The target was an orphan protein, or possibly one domain of it, with this sequence: MKQSLLRESDLEKLKLEHDAAKLFLRCYEQQYGTPMRHIWHNEPNMPDISCYQDGERLDIEVAHLYGSEKEAMAVLGRPLSLETQRELAAMAQAPTEQRLRFALGRLLKQKAYKRYHSERTWLLIRNASTLWHHCDFVAVVGHLDYPSNHAFEQIWLLTDFYNPDLIRLDT

The starting design was a 79-residue minibinder: SEEEEDDEILAETADELAAVMGELAFEGGAEAERKAYRDIEALMRRVRREVKDPDKRRRALKALRELLEMVEERMAARQ

Structure prediction before any mutation:
């Protein structure tokens, strides 16, 4: 059980990263006409994914934007008490824009402290939440607090896995 | 006001907690569990220190404690 869950979790993470990158590359090529080819997954301490952008090496770090604790319940093995569920819901009364700005800001800050053995790294943020949609992201893009010392050449957001759209965050 | 400040701190805590738990769910494994434990502890320390209303503080800490205990149980089961 324990070893099986760990191995399955690792495989699922790799698949999610790979699928996000594939979708991003497809969308990017469709929108900009640039060939994005030959995706592969890297070793630890490098960006998660690499590809060739019009023949030039590009490394991509994949991050997931989360919106709720519900995803964790399957991992934890039992449901939260009703009292705790009510309290967490009561705490989360901030406006949708404020919640999104905090989540993205925290994610950007966390990733900004990482350094990679890479000449060109893009950050790809995959929206893993049903709380936010394209219009929510557009509303907050100009209001994000970007860390001044991040190592990414470009920062992208993939807004929806089923109806994918791209937003560039670092303009 | 103190009430608006408390509510903002609690909302930030809820947002950060959602990120912590979501990362645990997608990453999995012993390292993710240890990170989630540390992150929830840090959130509890912030609530204890910054939330002024004792009733709001007590309720938030109780909820965060339950989550911390669930993560701890999973860490113990892995050993």

The site combined nonpolar target residues, including Leu76, Leu80, Leu88 and Met91, with charged ones such as Arg78, Glu83, Glu87, Arg99 and Arg106. The binder lay against it with helices 1 and 3. All structures were modelled, and every judgment of binding came from a calculation on the predicted interface, not from an experiment. Replacements were made in the working design, meaning the best one found up to that point.

Ala11Gln, in helix 1, improved predicted binding and was kept. Alanine had touched only target Ala94, whereas glutamine also reached Ala92 and hydrogen-bonded to the backbone of Gln93 and Ala94. An amide can both donate and accept hydrogen bonds, and this fit to the target's main chain probably outweighed some lost packing elsewhere along the helix.

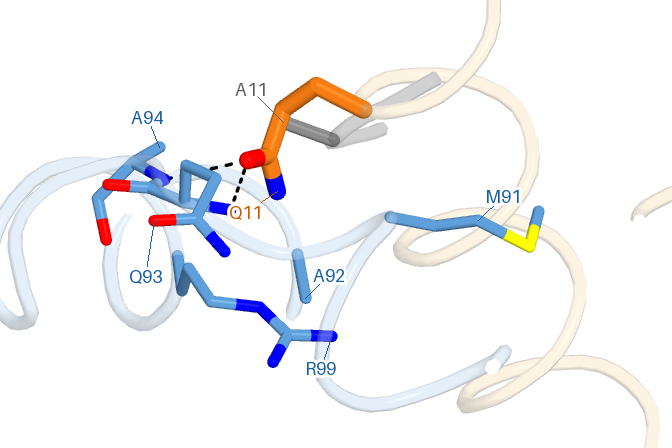
Ala11Gln, with the old side chain in gray, the new one in orange, and target Met91, Ala92, Gln93, Ala94 and Arg99 in blue. Only one of the repeated predictions is pictured each time, with dashes for its possible hydrogen bonds; the text counts only contacts that most of the models share.

Met70Leu, in helix 3, was favored by the calculation and carried forward. Both side chains rested on target Met73 and Arg78, so the local contacts did not explain the gain. The less flexible leucine may have seated the binder better, since binder Glu27 gained a distant salt bridge to target Lys13.

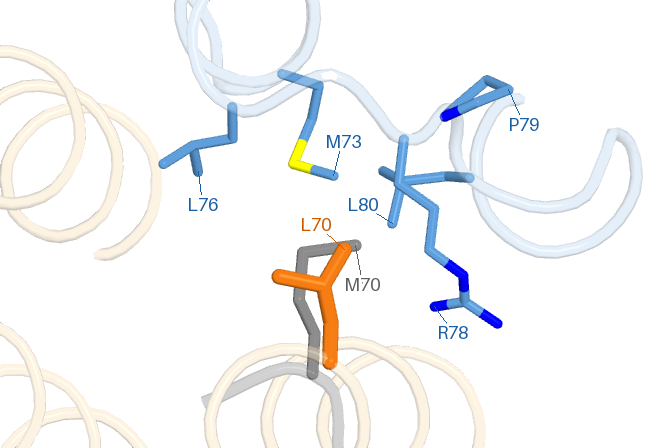
Met70Leu beside target Met73, Leu76, Arg78 and Leu80.

With the reversal Gln11Ala, predicted affinity was far lower. The hydrogen bonds to the target backbone disappeared, along with the contact with target Ala92. This supported the value of glutamine's polar reach, and Gln11 stayed.

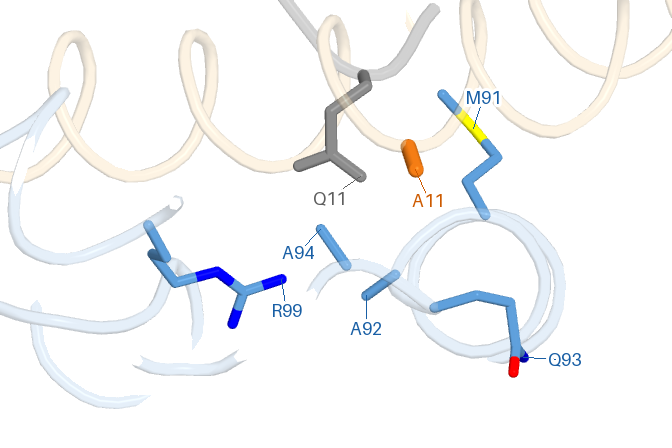
Gln11Ala near target Ala92, Gln93 and Ala94.

Arg59Tyr, in helix 3, scored far below the working design and was dropped. Tyrosine still lay against target Glu87 but could not reproduce arginine's salt bridge to it. The positive charge therefore seemed to matter more than contact alone.

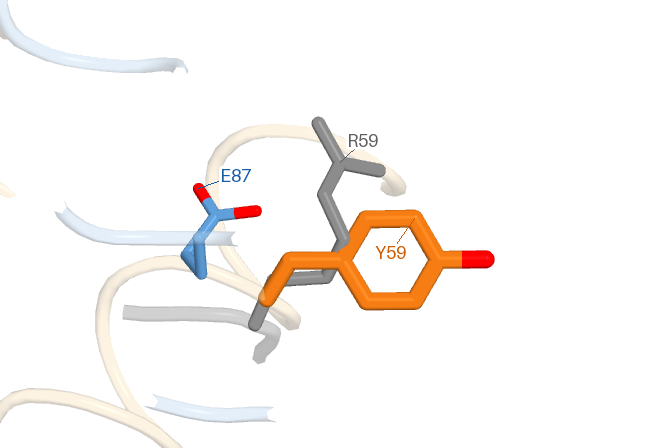
Arg59Tyr opposite target Glu87.

Arg78Phe, near the binder's C terminus, reduced predicted binding and was not kept. Arginine had leaned on target Leu6, while the ring leaned on target Arg7. That small exchange offered no clear reason for the loss.

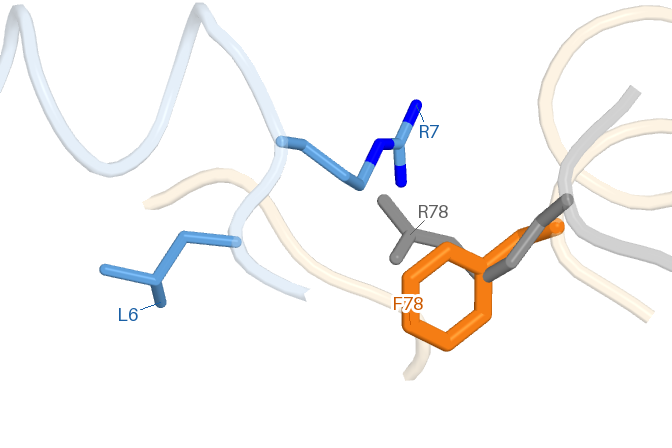
Arg78Phe with target Leu6 and Arg7.

Gln11Met + Glu27Arg left predicted binding essentially unchanged. Methionine gave up the backbone hydrogen bonds but spread across target Ala94, Gln98, Arg99 and Phe102. Farther along helix 1, arginine lost glutamate's salt bridge to target Lys13 and only grazed Ser9. New packing may have offset the lost polar contacts, but the two effects could not be separated, and neither replacement was adopted.

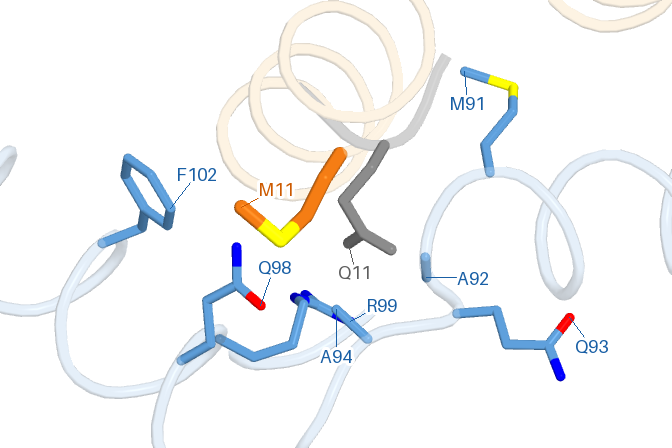
Gln11Met among target Ala94, Gln98, Arg99 and Phe102.

The design with Val20Glu + Glu27His, both in helix 1, was predicted to bind far worse and was discarded. Valine had scarcely reached target Arg106. Glutamate formed a salt bridge to it, but binder Glu16 lost its own bridge to the same arginine. Histidine touched target Lys13 without the former ion pair, and binder Phe26 lost some packing. The new bridge apparently just displaced an existing one, though neither replacement could be blamed alone.

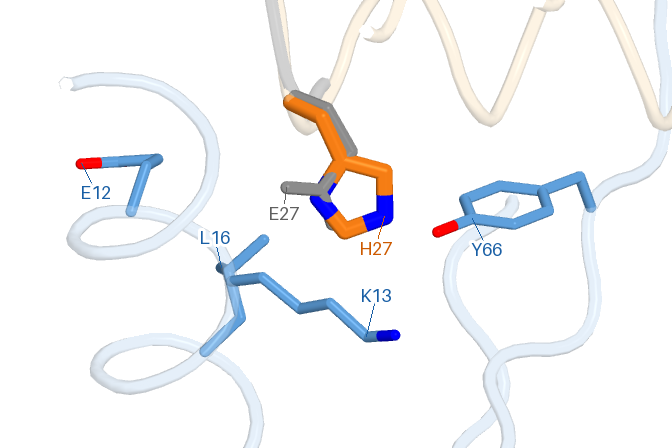
Glu27His near target Glu12, Lys13, Leu16 and Tyr66, with the old binder laid onto the new pose.

The calculation disfavored Leu10Phe + Lys62His, and both were set aside. In helix 1, phenylalanine met target Met91 as leucine had, but binder Thr13 and Ala60 lost their hold on that methionine. In helix 3, histidine gave up lysine's salt bridge to target Glu83 and found no lasting partner. Crowding by the ring, the missing charge, or both could have been responsible.

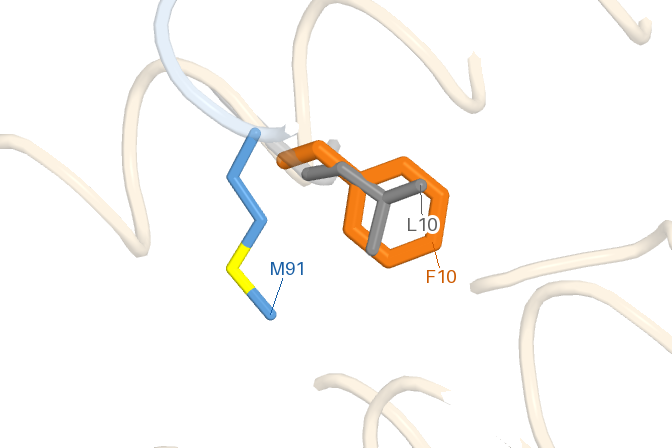
Leu10Phe against target Met91.

For Met21Leu + Glu27Leu, in helix 1, predicted affinity was lower. Binder residue 21 moved from target Glu69 to Ala72, and leucine at 27 could not pair with the charge of target Lys13. The whole binder also shifted, separating its Leu17 from target Leu88. The rearrangement obscured any single cause, and the working design stood.

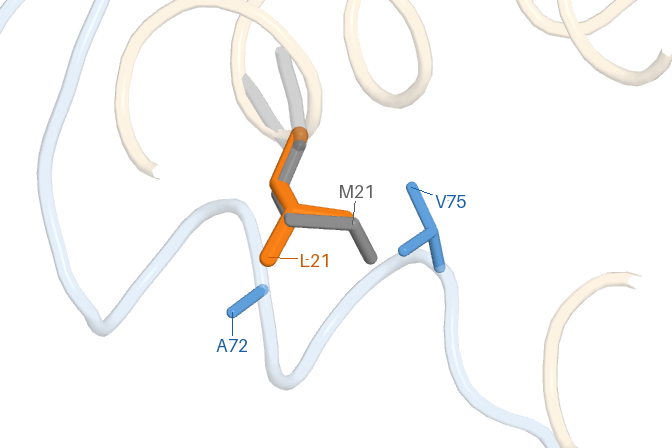
Met21Leu near target Ala72 and Val75, with the old binder superimposed on the new pose.

Ala18Leu + Phe26Glu, also in helix 1, scored above the working design and replaced it. Where alanine had touched only target Ser68, leucine covered Gly67, Ser68 and Glu69, and its backbone hydrogen-bonded to Glu69. Glutamate surrendered the ring's packing against target Lys13, Leu16 and Glu17, but lay against Ala63 and His64 and made backbone-mediated hydrogen bonds with Lys13 and His64. Either replacement could have contributed.

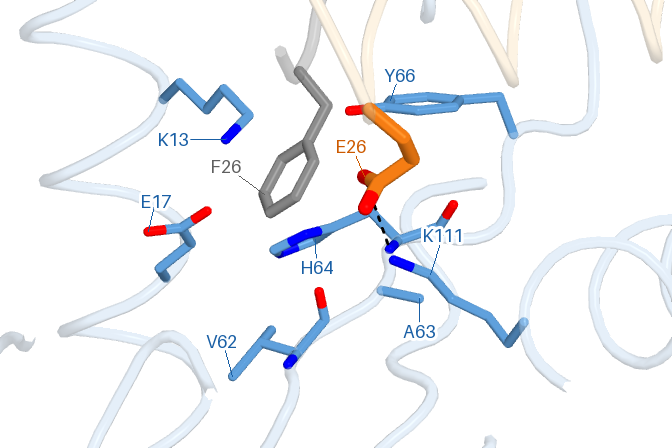
Phe26Glu among target Lys13, Ala63, His64, Tyr66 and Lys111.

Leu18Ala, which undid half of that pair, reduced predicted binding. Contact at this position shrank back to target Ser68, and the backbone of binder Ala14 lost its hydrogen bond to target Arg99. Leu18 thus made a contribution of its own and was retained, while the separate worth of Glu26 remained unknown.

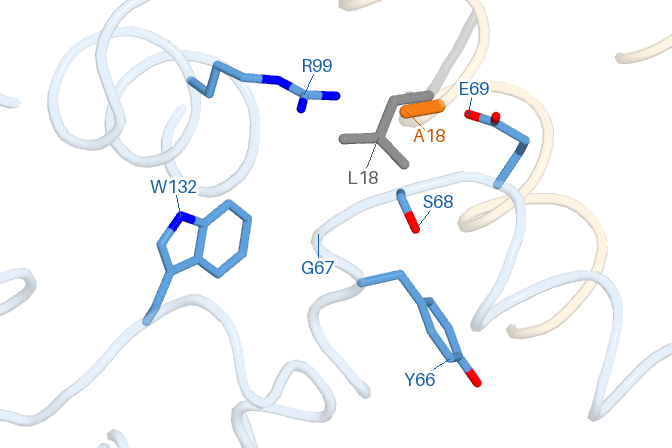
Leu18Ala beside target Gly67, Ser68, Glu69 and Arg99.

With Arg74Glu, in helix 3, the design was predicted to bind better and became the working design. Arginine had touched target Met1, Leu6 and Leu76, hydrogen-bonding to the Leu76 backbone. Glutamate stayed against Leu76 and formed salt bridges with target Arg7 and Arg78. An acid probably suited these two basic neighbors better than another positive charge did.

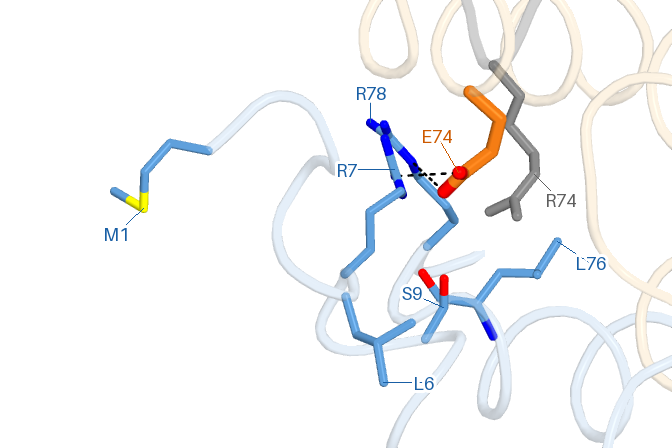
Arg74Glu near target Leu6, Arg7, Leu76 and Arg78.

Leu70Phe scored about level with the working design, so leucine stayed. The ring kept the contacts with target Met73 and Arg78 and added Leu76, but binder Leu67 parted from target Leu80. The position appeared to accept extra bulk without profiting from it.

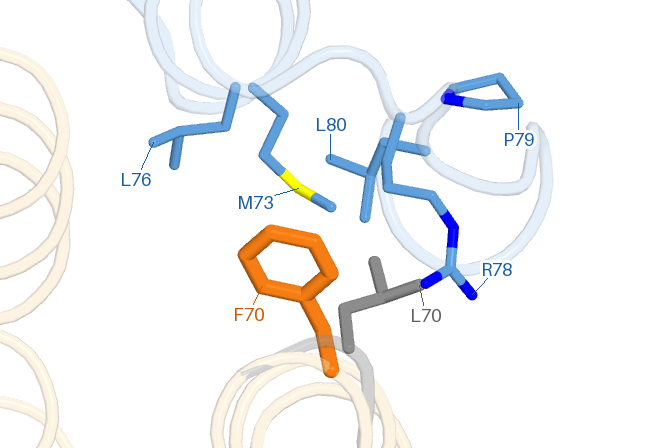
Leu70Phe beside target Met73, Leu76, Arg78 and Leu80.

Leu18Asp was strongly disfavored by the calculation and was rejected. Aspartate formed a salt bridge to target Arg99 and a hydrogen bond to the backbone of Glu69. However, it lost leucine's packing and brought a negative charge close to the Glu69 carboxylate. Those penalties, with the cost of stripping water from a charged group, probably exceeded the value of the new bonds.

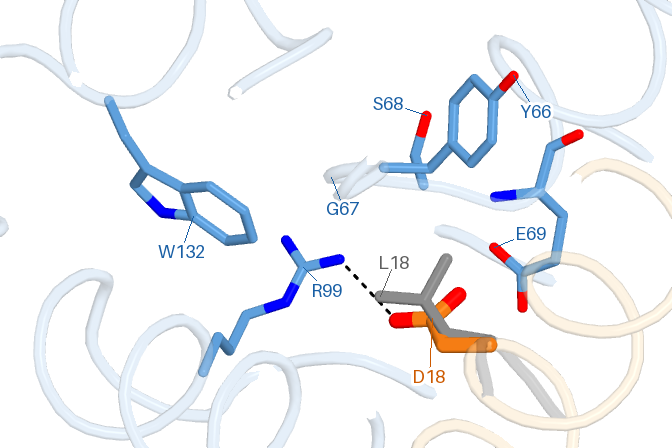
Leu18Asp among target Gly67, Ser68, Glu69 and Arg99.

After Glu73Asp, in helix 3, predicted binding was about the same, and glutamate was retained. The shorter acid lost the salt bridge to target Arg78 and only brushed that residue. The bridge may have been dispensable because binder Glu74 also paired with this arginine.

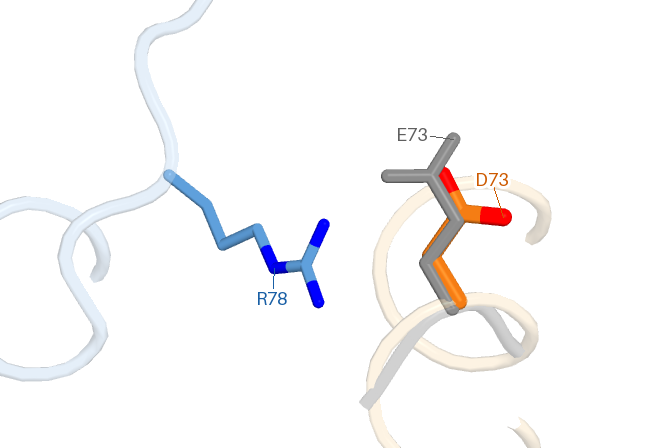
Glu73Asp opposite target Arg78.

The best design overall carried Ala11Gln + Ala18Leu + Phe26Glu + Met70Leu + Arg74Glu and was predicted to bind far better than the starting design. Its sequence was: SEEEEDDEILQETADELLAVMGELAEEGGAEAERKAYRDIEALMRRVRREVKDPDKRRRALKALRELLELVEEEMAARQ

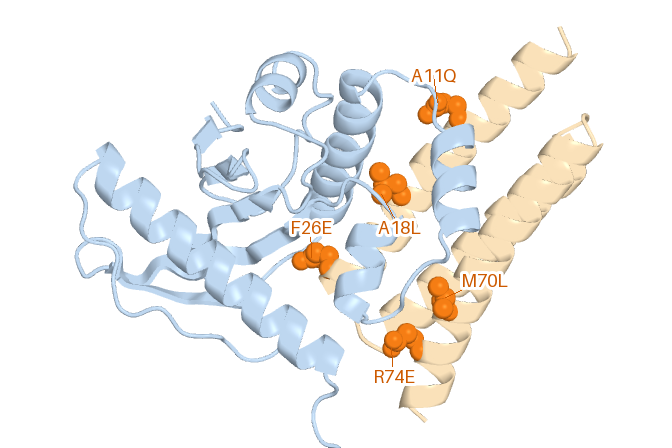
The final complex, with the target in pale blue, the binder in pale orange and the side chains that differ from the start as orange spheres.

The predictions favored a binder that combined close packing with matched charges. On helix 1, they preferred glutamine at position 11, which bonded to the target backbone, and leucine at 18, which covered target Gly67 to Glu69. In the confidently modelled final interface, binder Leu10, Thr13, Ala14 and Ala60 gathered around target Met91, while acids at binder positions 15, 16, 26 and 27 met target Arg99, Arg106, Lys111 and Lys114. On helix 3, the favored pattern was basic at 59 and probably 62, facing target Glu87 and Glu83, and acidic at 74, facing target Arg7 and Arg78. Leucine or phenylalanine served at 70, and either acid at 73.

The choices to avoid, by the same predictions, were alanine at binder position 11 or 18, aspartate at 18, tyrosine at 59 and phenylalanine at 78. An added salt bridge was no guarantee of higher predicted affinity when it displaced another, cost packing or brought like charges together.